User: The target is a bacterial DUF6953 family protein: MTTAAVAEWMLAQVRERGMLEQEVAVYAIFRQFGAEFTYTNENGSPAIARPVLNAFKRLSGDEVVWSRADRSWRLREHYDRVGRQQE

The starting nanobody, numbered sequentially, is: QVQLQESGGGTVQPGGSLKLSCSAAPEISSSIDIMGWFRQAPGQEREFVAGILLVFPRTYYADSVKGRFTISRDNAMNAVYLQMNSVKAEDTAVYYCAAGGFRSVRWRASDADYWGQGTQVTVSS

Structure prediction before any mutation:
Amino acid sequence: MTTAAVAEWMLAQVRERGMLEQEVAVYAIFRQFGAEFTYTNENGSPAIARPVLNAFKRLSGDEVVWSRADRSWRLREHYDRVGRQQE
Amino acid sequence: QVQLQESGGGTVQPGGSLKLSCSAAPEISSSIDIMGWFRQAPGQEREFVAGILLVFPRTYYADSVKGRFTISRDNAMNAVYLQMNSVKAEDTAVYYCAAGGFRSVRWRASDADYWGQGTQVTVSS
């Protein structure tokens, strides 16, 4: 299993479901791909490994944005501001 | 064939406590991510009460039960428990154990793949 394969899975989830919540993603990545693609952050919560997030950012490009309020990735809308991070 | 089995329902006085149990059949263990409880009062839709992830130590509660109910699990027994404290009349309902995939942090009845038969909890003076 590679970081590219995990990133491809993440993009497929966003495309198929319209959004992907981070908490759902980290759980699914752990179950389907393994612990090496996750880590425990300083507050004790599971998080997606940085290499996976970097690969996902490269793969998804401008198509996907991060919603801070919903703690999720979703498809870009025409009203979104420039950049990956949205409200 | 019973895939989720609840127990522990009954009658309890307001302010009292009750503990519900639910066990999952071994054959569904690999296909579920979350177990928990929904409840249904007469004339109402099933509402989420509490849920627990089976791999991560994460719990979720409806606002109406936060601070009063505690969900826990026993991985060796493939079981989850709902400790109900400080019960109120509005807690009266049939409580259903549910299990399924973790598809949203707001776990809804439509997300559950398996259901128990239900156990009645009655809060009465």

Model: All structures and binding effects here are computational predictions, not experimental measurements.

User: Could you say whether R103F+S104G is predicted to favour binding? In the binder's CDR3, the Arg103 backbone hydrogen-bonds to target Arg17, and Ser104 to target Glu21.

Model: No, it is predicted to be strongly unfavourable, so the starting design remains the parent. No reliable pose emerges. Glycine may loosen the loop, but either replacement could be responsible.

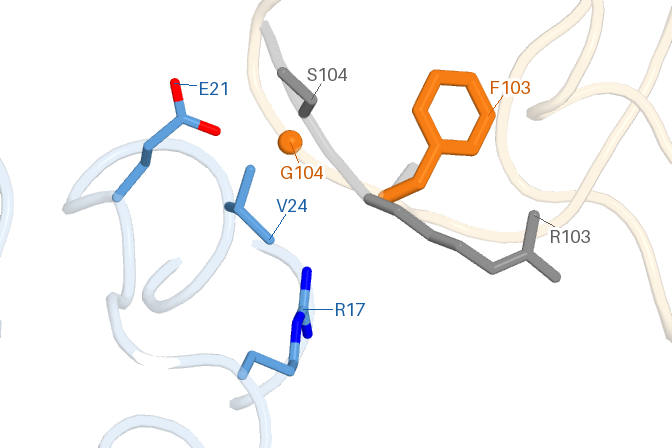
R103F+S104G laid onto the parent's pose near target Arg17, Glu21 and Val24, with old side chains gray, new ones orange and target residues blue. Dashes in these pictures mark polar contacts in a single prediction; the text counts only contacts that most of the models share.

User: What's the verdict on R58I+V105L? Binder Arg58, in CDR2, forms a salt bridge with target Glu23. Binder Val105 lies against Glu21 and Glu23, its backbone hydrogen-bonding to Glu21.

Model: Unfavourable, with much weaker predicted binding and an uncertain pose. Isoleucine cannot pair with Glu23's charge, a plausible cost, though the larger leucine may also fit poorly.

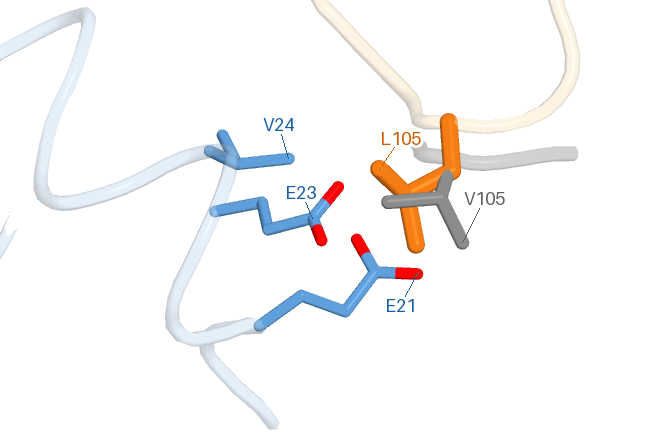
V105L beside target Glu21, Glu23 and Val24.

User: Is predicted binding preserved, improved or reduced following V55I? Binder Val55, in CDR2, rests against Tyr27, Phe30 and Arg31 on a target helix.

Model: Preserved, more or less, so the parent stays. Isoleucine keeps Tyr27 and Phe30 but loses Arg31. This aromatic patch seems to accept either branched hydrophobic side chain.

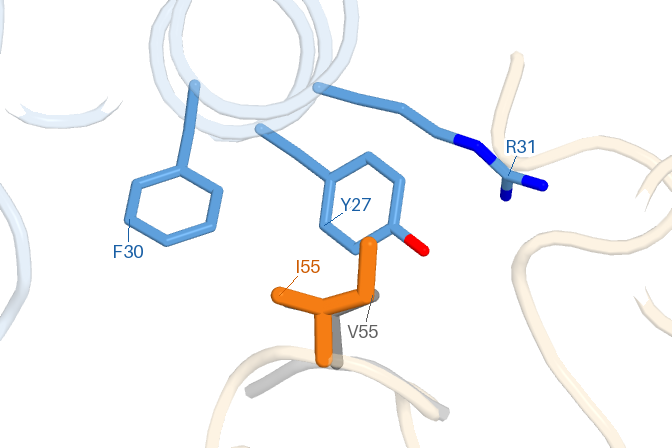
V55I beside target Tyr27, Phe30 and Arg31.

User: Would F56L+S104V be favourable? Binder Phe56 nestles among target Val26, Tyr27, Phe30 and Pro46, while Ser104 bonds to Glu21.

Model: No, predicted binding is far worse, with no dependable pose. Leucine may cover that hydrophobic surface less well than a ring, but its effect is entangled with valine's.

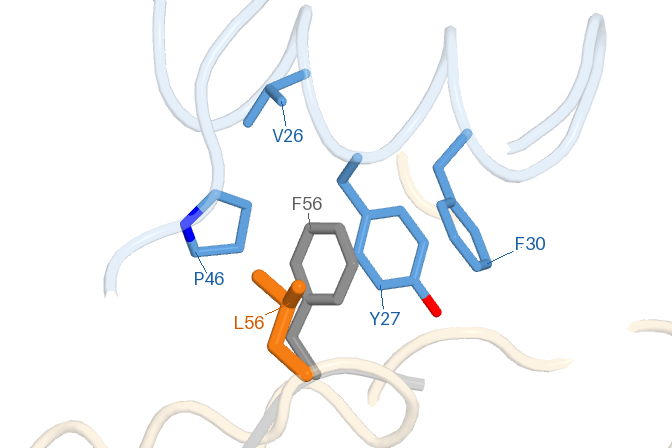
F56L laid onto the parent's pose near target Val26, Tyr27, Phe30 and Pro46.

User: What about F102L? Binder Phe102, in CDR3, contacts target Glu23, Val24 and Tyr27.

Model: Unfavourable: predicted binding weakens, and the pose is uncertain. Leucine is still hydrophobic, which suggests that the ring's size or flat shape matters against this helix.

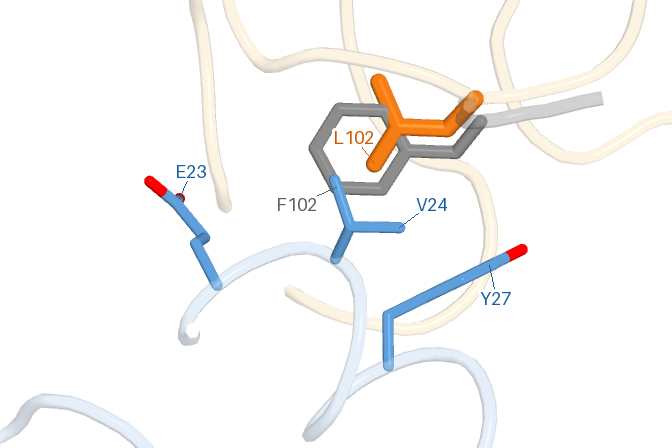
F102L beside target Glu23, Val24 and Tyr27.

User: How does binding fare after D33S+S104N? Binder Asp33, in CDR1, makes a salt bridge with target Arg31 and lies against Tyr27, with a backbone hydrogen bond there. Ser104 bonds to Glu21.

Model: It is predicted to fall sharply, and the binder cannot be placed reliably. Losing the negative charge opposite Arg31 is a plausible cause, though asparagine may contribute.

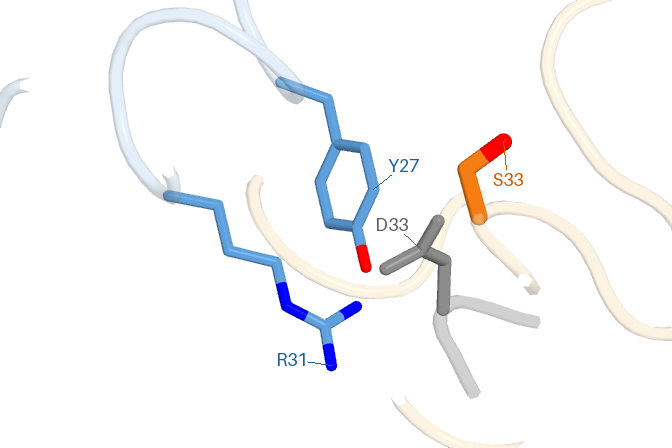
D33S beside target Tyr27 and Arg31.

User: Is L54M+V55I a favourable change? Binder Leu54 only grazes target Tyr27, and Val55 meets Tyr27, Phe30 and Arg31.

Model: Yes, predicted binding improves, and this mutant becomes the parent. Met54 still only grazes Tyr27, while Ile55 sits against Tyr27 and Phe30. Since V55I alone is neutral, methionine probably supplies the gain, by itself or with isoleucine. The contacts don't show how.

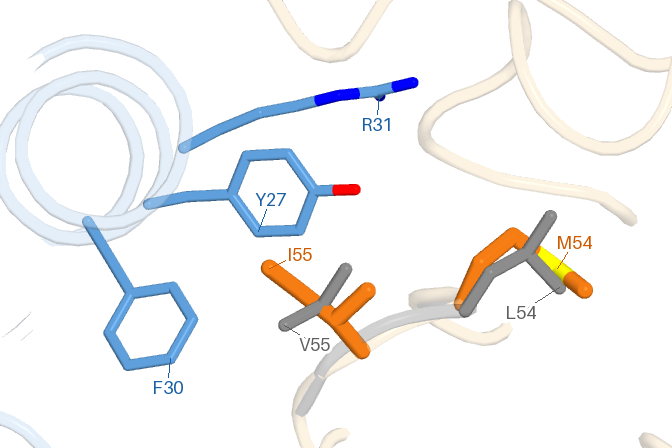
L54M+V55I beside target Tyr27, Phe30 and Arg31.

User: What's the verdict on Y60G+V105W? Binder Tyr60, in CDR2, hydrogen-bonds to target Glu23, and Val105 touches Glu21 and Glu23.

Model: Very unfavourable in the prediction, with no trustworthy pose. Glycine removes a whole ring and tryptophan adds considerable bulk, so a gap, crowding or both could be at work.

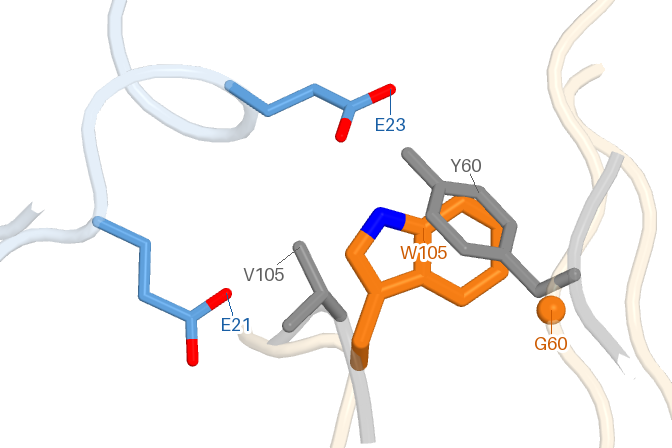
Y60G+V105W beside target Glu21 and Glu23.

User: Is binding preserved, improved or reduced following S31R+L53V? Binder Ser31, in CDR1, brushes target Arg31, and binder Leu53 leans on Tyr27.

Model: Greatly reduced, by the prediction, and the pose is unresolved. Valine may be too short to reach Tyr27, or the new arginine may sit badly near the target's own.

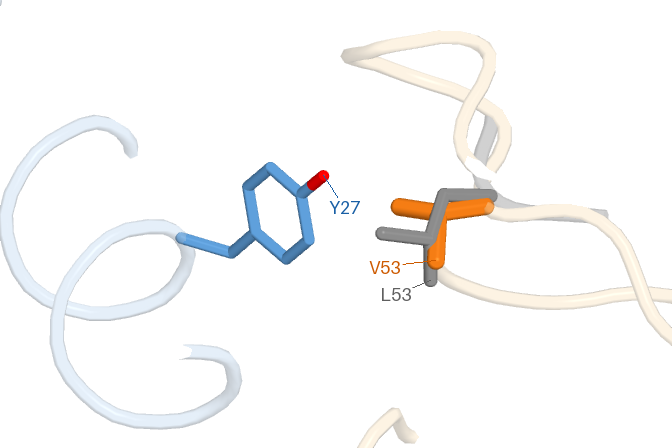
L53V beside target Tyr27.

User: Could you say whether I55P+S104I is favourable? Binder Ile55 contacts target Tyr27 and Phe30, and Ser104 bonds to Glu21.

Model: No, expected binding is far weaker, without a reliable pose. Proline could distort CDR2 at the aromatic patch, and isoleucine could sit poorly beside charged Glu21.

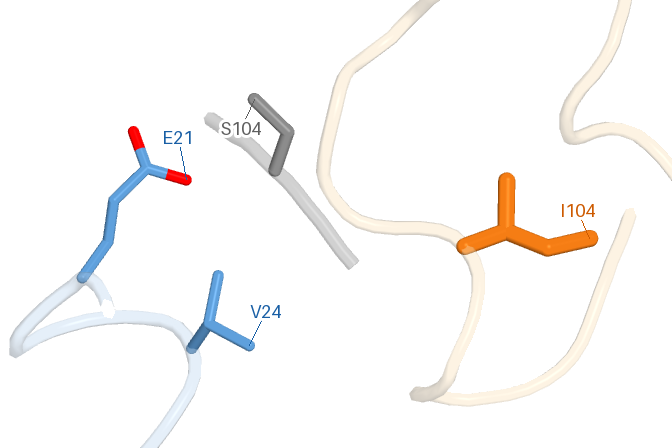
S104I laid onto the parent's pose near target Glu21 and Val24.

User: Where does R58N+S104L come out? Binder Arg58 pairs with target Glu23, and Ser104 with Glu21.

Model: Much weaker in predicted binding, with the placement uncertain. Asparagine is polar but short and uncharged, so it cannot supply the salt bridge. Leucine's share of the loss is unknown.

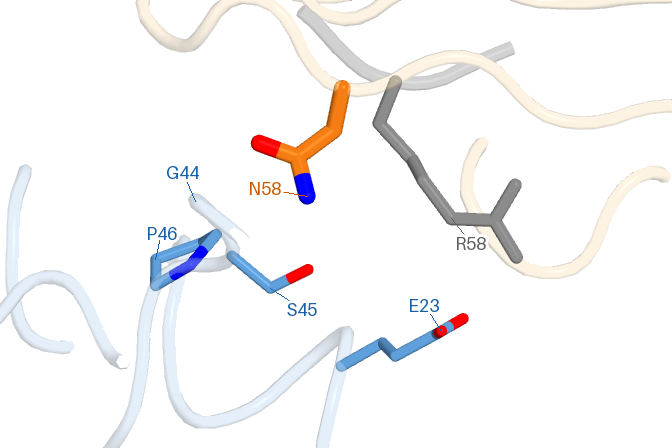
R58N beside target Glu23, Gly44, Ser45 and Pro46.

User: What happens to binding with F102L in the current parent, which carries L54M+V55I? Binder Phe102 again touches target Glu23, Val24 and Tyr27.

Model: Predicted binding is reduced. Leucine keeps Val24 and Tyr27 but loses Glu23, and binder Val105 no longer rests against Glu21. The ring probably both covers the helix and helps seat the neighbouring loop.

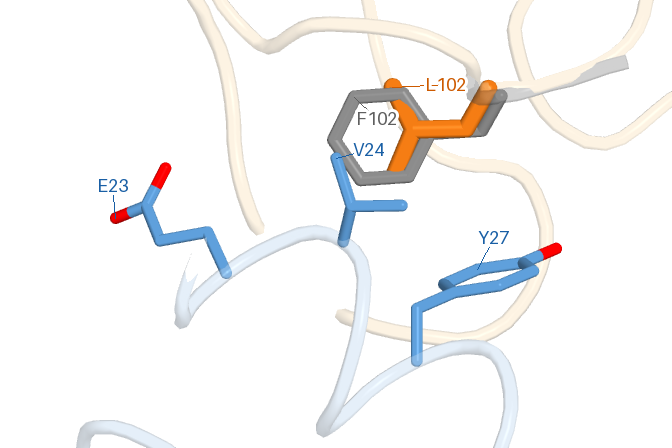
F102L beside target Glu23, Val24 and Tyr27.

User: Is I55L+F56V favourable? Binder Ile55 meets target Tyr27 and Phe30, while Phe56 reaches those plus Val26 and Pro46.

Model: No, the prediction is unfavourable. Leu55 trades Phe30 for Arg31, and Val56 keeps only Tyr27 and Phe30. Thinner coverage of the hydrophobic patch is the likely cost, though neither replacement is isolated.

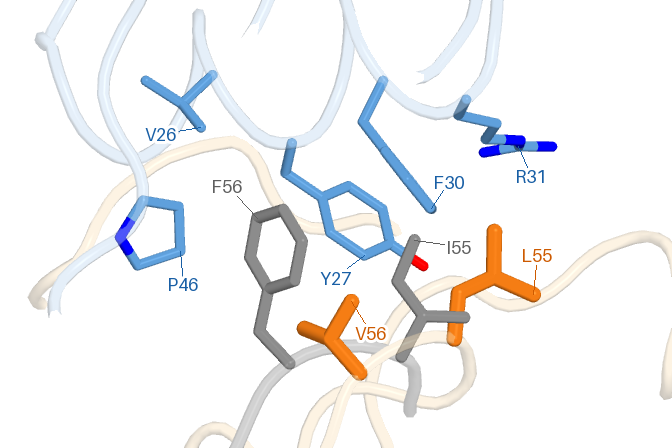
I55L+F56V beside target Val26, Tyr27, Phe30, Arg31 and Pro46.

User: What's the verdict on Y60F? Binder Tyr60 hydrogen-bonds to target Glu23.

Model: Favourable: predicted binding improves, making this the parent. Phe60 lacks the hydroxyl and makes only slight contact with Glu23. That hydrogen bond appears dispensable, perhaps because Arg58 already partners Glu23, but the contacts don't explain the gain.

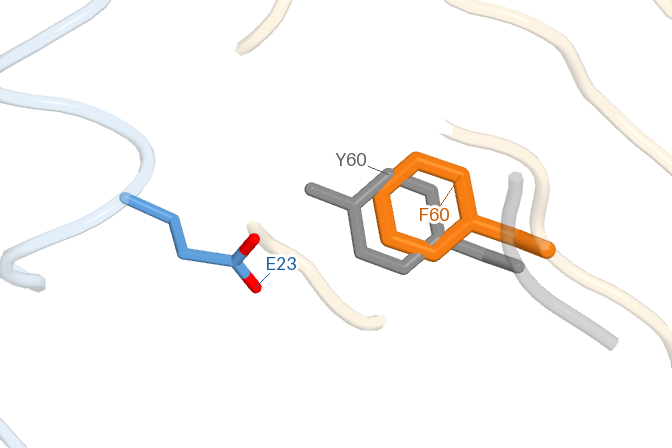
Y60F beside target Glu23.

User: Is binding preserved, improved or reduced following R58T+V105P? Binder Arg58 has its salt bridge to target Glu23. Val105 touches Glu21 and Glu23, with a backbone bond to Glu21.

Model: Heavily reduced in the prediction. Thr58 hardly reaches Glu23. Pro105 touches only Glu21 and, lacking a backbone NH, loses the hydrogen bond. Binder Ser104 also lets go of Glu21, while Asp33 gains a hydrogen bond to Tyr27. The weakened hold on both glutamates probably outweighs that gain.

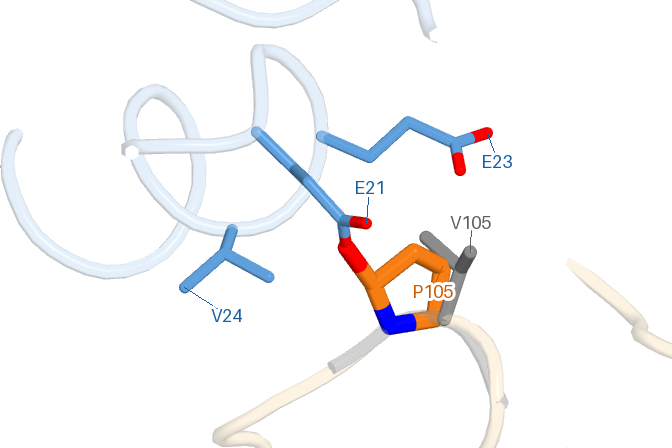
V105P beside target Glu21, Glu23 and Val24.

User: Would G101R+S104R favour binding? Binder Gly101, in CDR3, has no steady target contact, and Ser104 hydrogen-bonds to target Glu21.

Model: Yes, predicted binding improves, and this mutant becomes the parent. Arg101 lies against target Arg31, and Arg104 sits near target Arg17. The position 104 bond to Glu21 disappears, as does binder Ser30's backbone bond to Arg31. Arg101's added contact may help, but both arginines approach like charges, so the gain is poorly explained and neither earns sole credit.

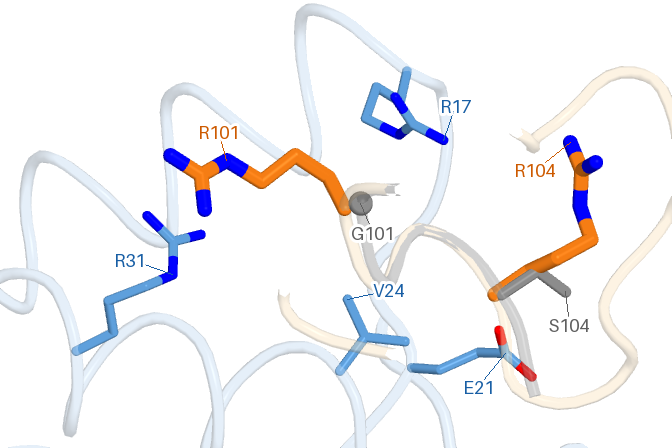
G101R+S104R beside target Arg17, Glu21, Val24 and Arg31.

User: Which design is best overall?

Model: The one carrying L54M+V55I+Y60F+G101R+S104R, with a confidently modelled interface and far better predicted binding than the start: QVQLQESGGGTVQPGGSLKLSCSAAPEISSSIDIMGWFRQAPGQEREFVAGILMIFPRTFYADSVKGRFTISRDNAMNAVYLQMNSVKAEDTAVYYCAAGRFRRVRWRASDADYWGQGTQVTVSS

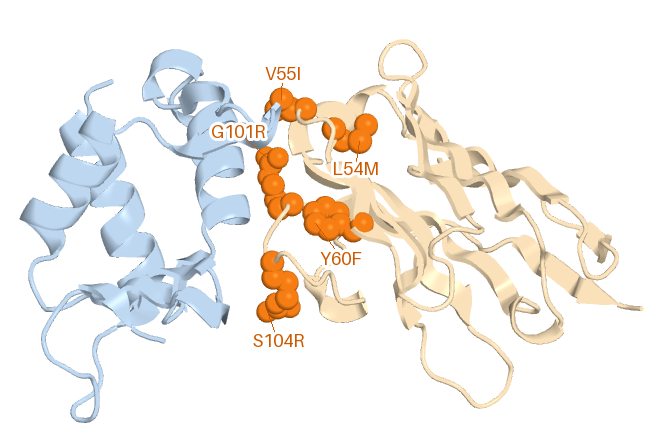
The final complex, with target pale blue, binder pale orange and side chains that differ from the start as orange spheres.

User: What does this target want from a binder?

Model: The predictions favour hydrophobic cover for the target helix around Tyr27 and Phe30, supplied by binder Leu53, Ile55 or Val55, and aromatic rings at 56 and 102. Around that sit binder Asp33 opposite target Arg31, Arg58 opposite Glu23, and a compact Val105 whose backbone bonds to Glu21. Among these positions, only 55 and 102 are changed alone, so the others rest on contacts and paired replacements.

At the edges, the predictions favour Met54 alongside Ile55, phenylalanine over tyrosine at 60, and arginines together at 101 and 104. Ser104's hydrogen bond is not essential, although every mutant with an uncharged replacement there fares badly, always alongside another change. The predictions argue against shrinking the rings at 56 and 102, removing either salt bridge, or putting proline at 55 or 105.